# Substitutions in a minibinder against an Acetobacteraceae heme-binding protein

A helical phenylalanine flanked by two leucines marks the binding site on this target, a heme-binding protein from Acetobacteraceae (possibly a single domain of it). Nothing here has been made or assayed: all structures and binding outcomes are computed.

Target sequence: MQLATALDYIDRALQIARERGVKVAVAVVDAGGHLVAFKKDDGTQLGSIELALSKARTSALFLRPTEDMEKALHAGKTMIAALPNVLPAGGGAPIMVNGAVIGALGLSGGEGETDARLAEVTIKAFGIS

Starting binder, 63 residues: SIWPKFSFDEIVERAKGDPAAVIEAANYLRVLLFEEAQDDSPASKKIAELLMEAIERLEKLMQ

A model of the two together, with the target as the first chain:
Amino acid sequence: MQLATALDYIDRALQIARERGVKVAVAVVDAGGHLVAFKKDDGTQLGSIELALSKARTSALFLRPTEDMEKALHAGKTMIAALPNVLPAGGGAPIMVNGAVIGALGLSGGEGETDARLAEVTIKAFGIS
Amino acid sequence: SIWPKFSFDEIVERAKGDPAAVIEAANYLRVLLFEEAQDDSPASKKIAELLMEAIERLEKLMQ
């Protein structure tokens, strides 16, 4: 994960969130789950800082959107909540280049499913899905 | 990926000495762990325990 790439994803996420009237914290981590870059909009809830970091790390380490863990819990798969390095809340999404996950984006500040949709739309803006 | 061909112990051993391989192997095993954690059978719980042990071994190689 290059710093310039991480900042491009973050800036697009902030743009998309602002267009929808949502203030967010956004983190990008590398494939090992280590922080590369972070930004938050002014007035973002302070609890969103740690959530954005944790969602990015979860998504990078498990190679999937964090919404998948949230849905598994809602389906009664309670062991998911006990797994190491899992924040089971939507808003984390993998960043892929040439079919490989090179890192992940995590974002927090909206209501419920809003964070998951913002992350999904941001990732799709850079890739052919 | 080459990881599906190997046992958990073999994956840990083959990843040693290559930091990028250690990360990739650990994340591969986490994908399997997420799948096993969604099955309540005694067999899947045992497999999940073995996966967590192998992931911890790989994490120690990162330190």

The binder initially meets the site through helix 2, from I23 to Q38. Each variant is built on and compared with the parent, the best design up to that point. Substitutions are always in the binder, and target residues are identified as such.

## N27V/A48V

N27V/A48V leaves the binder's predicted hold on the target about as it was. On helix 2, V27 still touches target L61 and L63 but cannot make asparagine's hydrogen bonds to the backbone of target A31 and A60. On helix 3, V48 and K45 gain contact with target M79, possibly offsetting that loss. The parent stays.

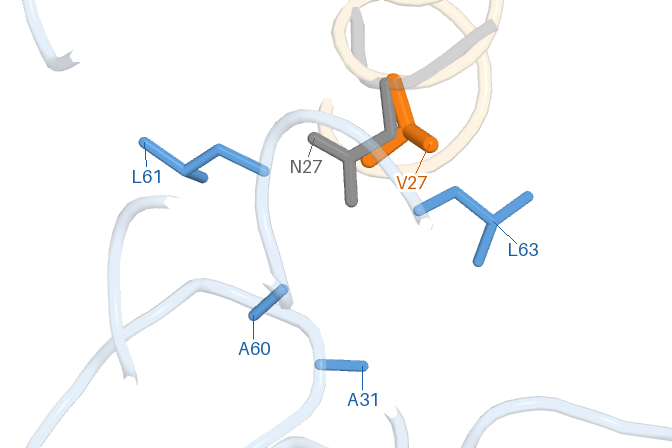
N27V beside target A31, A60, L61 and L63, with the old side chain gray, the new one orange and target residues blue. Dashes in these pictures mark polar contacts in a single prediction; some don't hold up in repeat predictions, and the text doesn't count them.

## N27H/Q38L

According to the prediction, N27H/Q38L binds better than the parent. H27 keeps both hydrogen bonds and adds packing against target A31, plausibly because its ring combines polar atoms with a broader face. L38 loses glutamine's packing on target A72 and K77, keeping only a backbone hydrogen bond to the latter, while binder D40 gains contact with that lysine. Neither substitution can be credited alone, and both carry forward in the new parent.

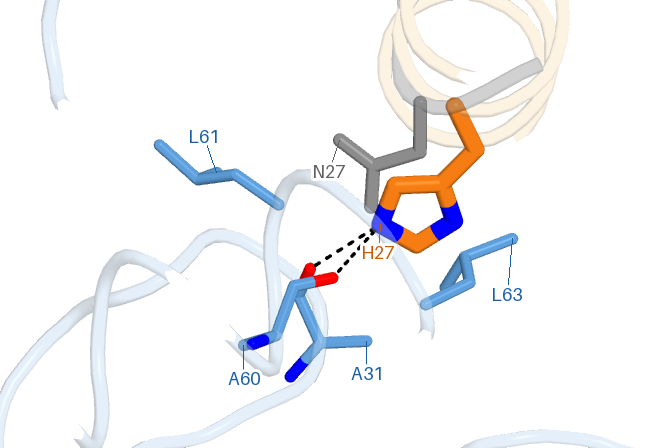
N27H with target A31, A60, L61 and L63.

## F34D/E36Y

With F34D/E36Y, the binder may well bind far less avidly, and the model cannot place it reliably. In the parent, F34 lies against target R64, D68, M69 and I80, whereas E36 only grazes target M79. Replacing a large ring with a short acid near target D68 is the likelier problem.

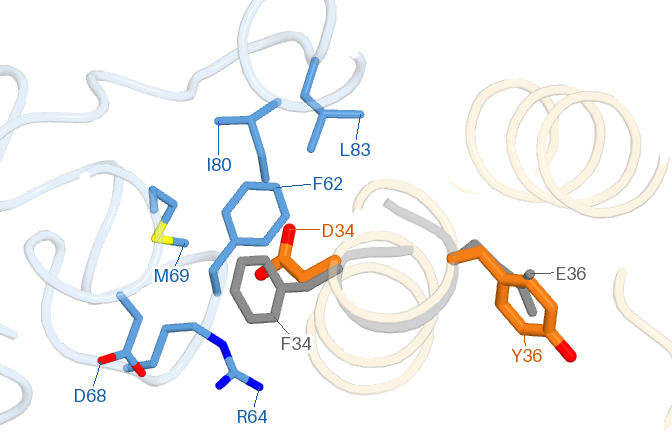
F34D/E36Y overlaid on the parent's pose, with target F62, R64, D68, M69, I80 and L83.

## L38F/M52Y

The L38F/M52Y variant loses much of its predicted affinity and has no dependable binding position. The parent's L38 bonds to target K77 through the backbone, and its M52, on helix 3, rests on target P84. Either aromatic replacement may be too bulky.

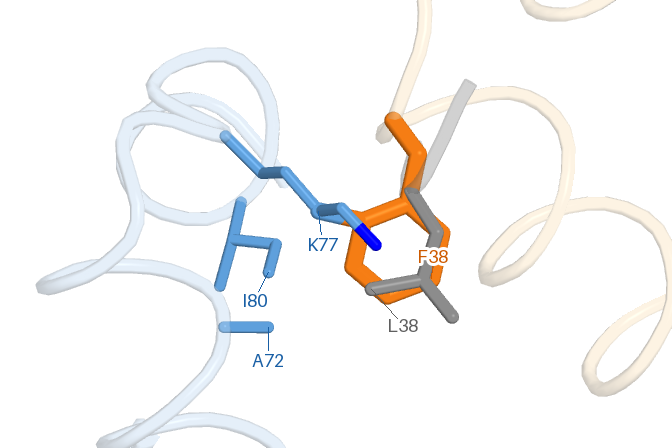
L38F near target A72, K77 and I80.

## D40S/M52F

For modelled binding, D40S/M52F is strongly detrimental. In the loop after helix 2, S40 only brushes target K77, losing aspartate's contact and its complementary charge. F52 still meets target P84, so any cost of the ring is not evident from its contacts.

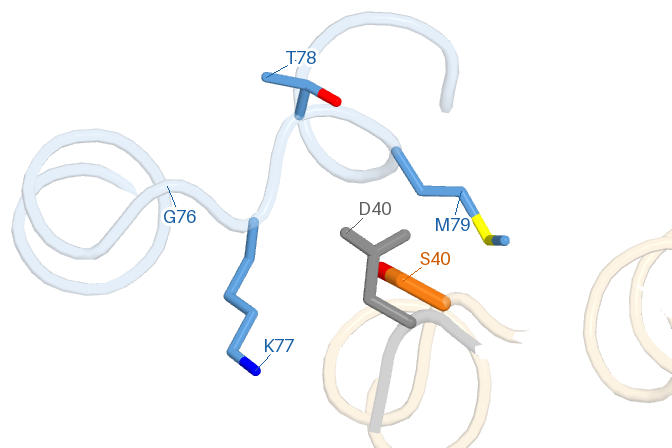
D40S beside target G76, K77, T78 and M79.

## R30K/E36P

R30K/E36P is predicted to be a much weaker binder than the parent, with no trustworthy placement. R30 lies across target L61 and F62, which lysine may cover less well without arginine's flat end group. Proline could also distort helix 2, although E36 itself hardly reaches the target.

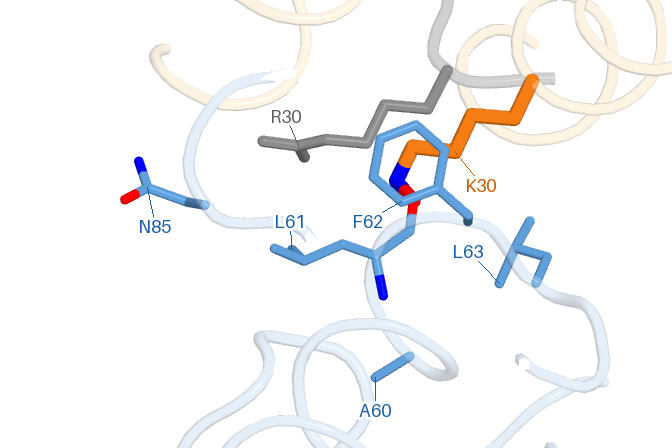
R30K with target A60, L61, F62, L63 and N85.

## F34Y/E59L

F34Y/E59L leaves the computed hold far looser. Y34 keeps the contacts with target R64, M69 and I80 but loses target D68. On helix 3, leucine cannot make E59's hydrogen bond to target N85. Either the added hydroxyl or the lost bond could be responsible.

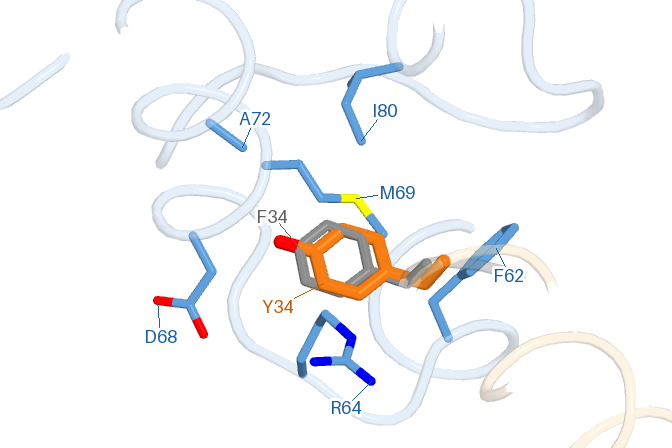
F34Y among target F62, R64, D68, M69, A72 and I80.

## V31I/A48S

By prediction, V31I/A48S binds far worse than the parent. I31 turns a glancing contact with target L63 into real packing, while S48 largely gives up the contact that A48 makes with target M79 in this parent. A hydroxyl may suit the methionine poorly, though these small shifts hardly explain so large a drop.

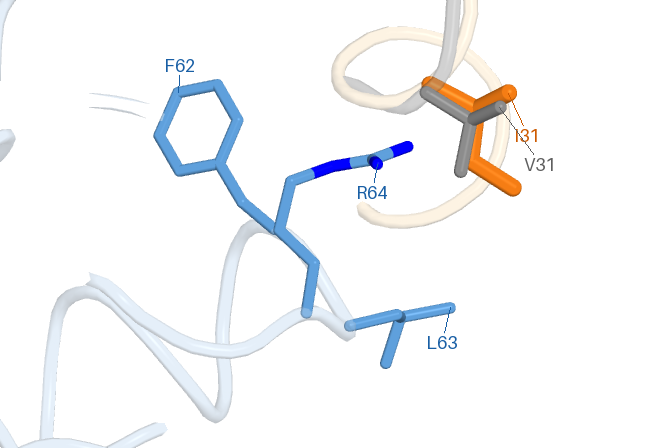
V31I beside target F62, L63 and R64.

## D39T/A48G

With D39T/A48G, the binder is expected to bind much less avidly. Position 39 skims target K77 before and after. G48 nearly loses target M79, and binder K45 loses it too. Glycine removes a nonpolar methyl group and may loosen helix 3.

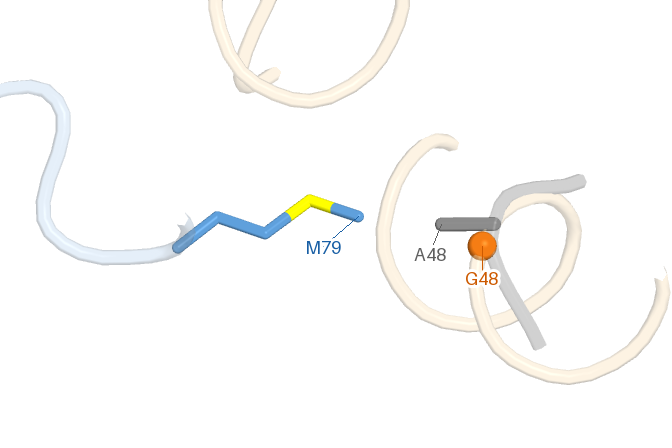
A48G next to target M79.

## S44A/A48I

The S44A/A48I variant loses predicted affinity. A44 gives up serine's faint contact with target M79. I48 still touches that methionine, but binder A37 and K45 come away from it, and A37 also leaves target I80. The larger side chain may prop the surfaces apart.

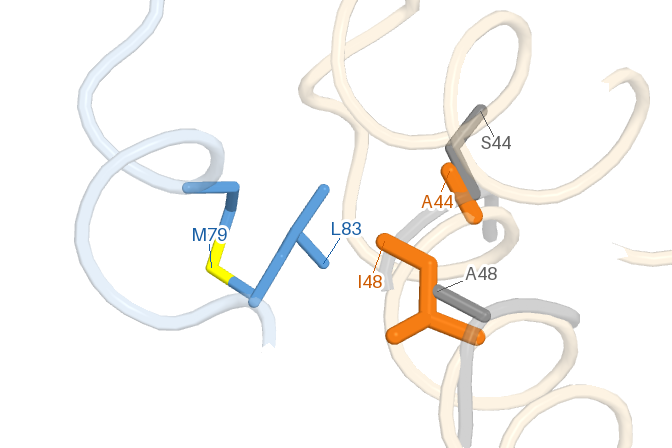
S44A/A48I with target M79 and L83.

## V22I/M62L

As far as predicted binding goes, V22I/M62L is roughly neutral. Neither binder position has a lasting target contact before or after these conservative changes. The parent is retained.

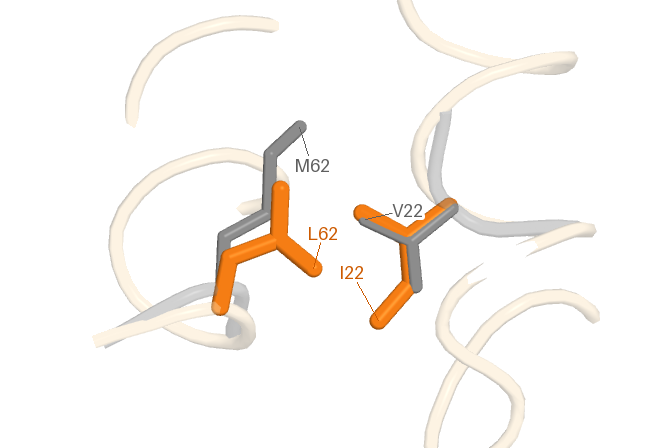
V22I/M62L, with no target residue near enough to draw.

## L33I/L38E

L33I/L38E is modelled as a far weaker binder, and its placement is uncertain. The parent's L33 bridges target F62 and L83, a fit that isoleucine's branching near the backbone may spoil. E38 could in principle pair with target K77, but no reliable structure supports this.

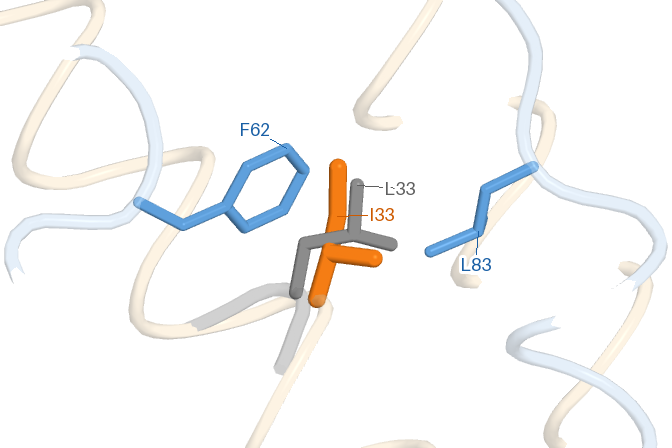
L33I with target F62 and L83.

## F34Y/D39N

F34Y/D39N greatly loosens the predicted hold and leaves no credible binding arrangement. N39 removes a negative charge at the fringe of target K77, and Y34 again adds a hydroxyl where phenylalanine meets target M69 and I80. Two large losses with Y34 suggest a poor fit, though it never appears alone.

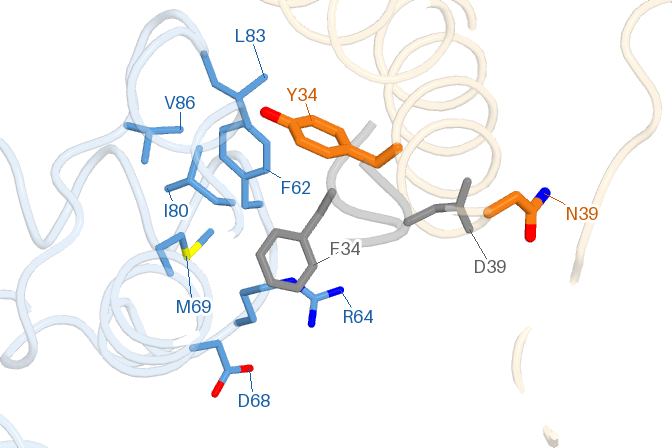
F34Y/D39N overlaid on the parent's pose, with target F62, R64, D68, M69, I80, L83 and V86.

## A26G/M52I

The prediction has A26G/M52I binding better than the parent. Position 26, on helix 2, has no persistent target contact with either residue, and I52 rests on target P84 as methionine did. The compact, less flexible isoleucine may suit the proline ring, but the contacts do not explain the gain. This variant becomes the parent.

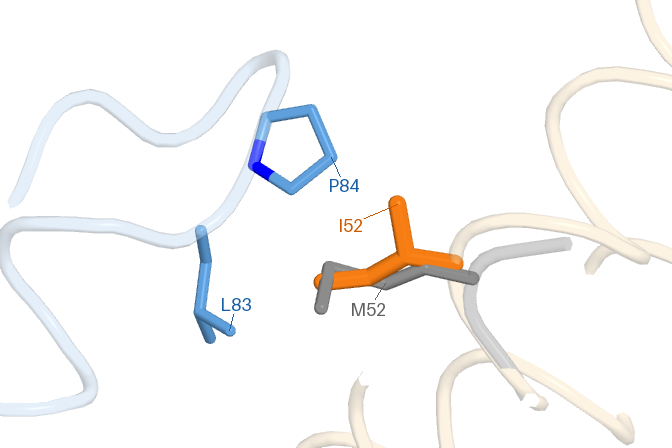
M52I beside target L83 and P84.

## H27R/I52M

With H27R/I52M, the binder is likely to bind far less avidly, and the model finds no convincing position for it. Methionine at 52 is tolerated in earlier parents, so suspicion falls on R27. A long, charged side chain may not fit where histidine bonds to the backbone of target A31 and A60.

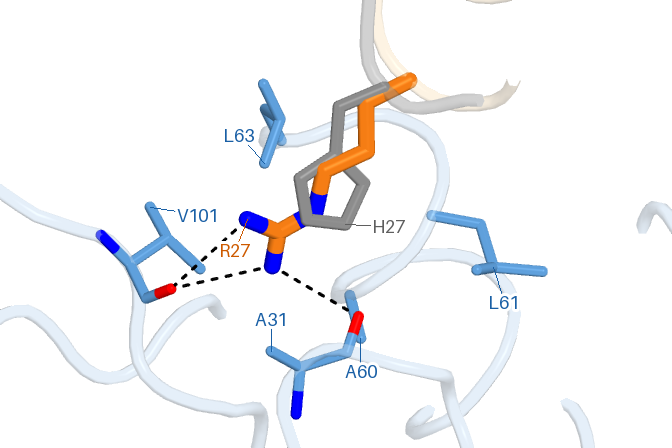
H27R with target A31, A60, L61, L63 and V101.

## L33I/I52F

The L33I/I52F variant suffers a large loss of computed affinity. I33 keeps target L83 but loses target F62, while F52 spreads over target L83 and P84. Binder F34 and A37 both leave target I80, and A37 leaves target M79. New contacts, including a salt bridge from binder E35 to target R64, apparently do not compensate.

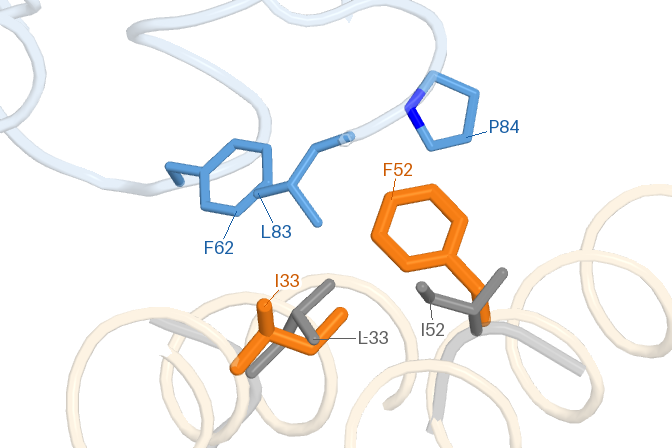
L33I/I52F with target F62, L83 and P84.

## K45R/E59N

For predicted binding, K45R/E59N is detrimental. R45 loses lysine's contact with target M79, and N59, perhaps too short, loses the hydrogen bond to target N85. Helix 2 also shifts its contacts, with F34 trading target I80 for target F62 and A72.

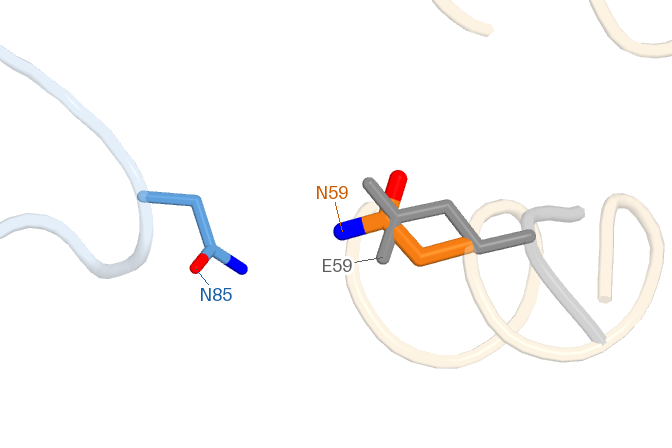
E59N near target N85.

## A37Y/L38Q

A37Y/L38Q is expected to be a weaker binder than the parent. Y37 only skirts target M79, where alanine fits against both it and target I80, suggesting little room for a ring. Q38 gains packing on target K77 and a hydrogen bond to the backbone of target M79. However, binder D40 loses that lysine, and binder R30 approaches the like-charged target R57.

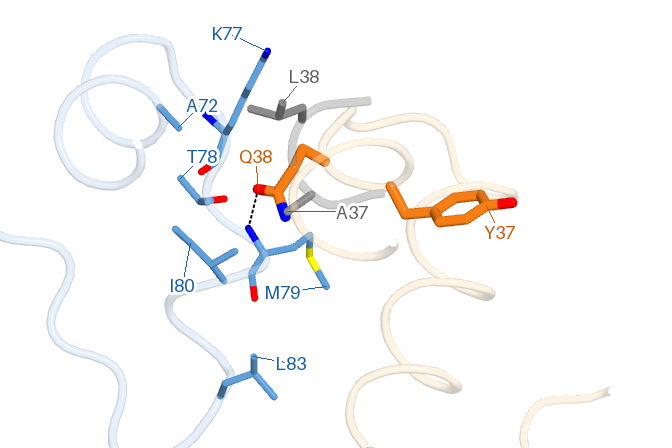
A37Y/L38Q with target A72, K77, T78, M79, I80 and L83.

## The resulting design

The best design overall is A26G/N27H/Q38L/M52I. It is predicted to bind far better than the starting binder, with a confidently modelled interface.

Final sequence: SIWPKFSFDEIVERAKGDPAAVIEAGHYLRVLLFEEALDDSPASKKIAELLIEAIERLEKLMQ

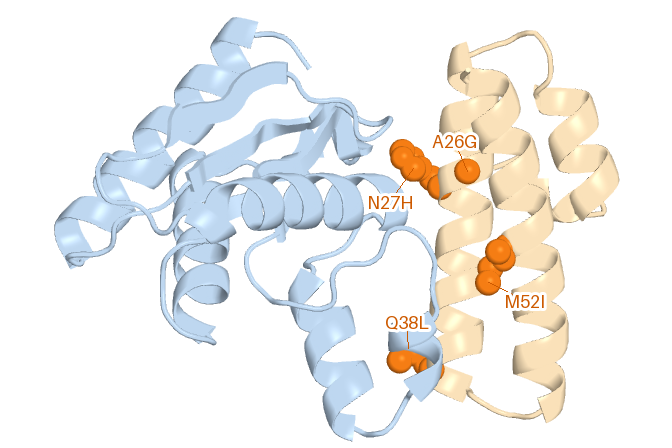
The whole final complex, with the target pale blue, the binder pale orange and side chains that differ from the start as orange spheres.

## What this target wants from a binder

Substitutions come in pairs throughout, so preferences at single positions are inferences. On helix 2, the predictions favor I23 against target A31 and G32, and histidine at 27 to combine backbone hydrogen bonding with packing on target L61 and L63. They favor arginine at 30 over target L61 and F62, leucine at 33 between target F62 and L83, and phenylalanine at 34 against target R64, D68, M69 and I80.

Around target M79, the predictions favor small nonpolar side chains, alanine at 37 and 48, along with lysine at 45. Target K77 is held by the backbone of L38 and by D40. On helix 3, isoleucine at 52 rests on target P84, and glutamate at 59 hydrogen bonds to target N85.

The substitutions to avoid, on these predictions, are arginine at 27, isoleucine at 33, tyrosine or aspartate at 34, proline within helix 2, aromatic rings at 37, 38 or 52, and serine, glycine or isoleucine at 48. Added bulk and new contacts tend not to help when the packing on target M79 and I80 is lost.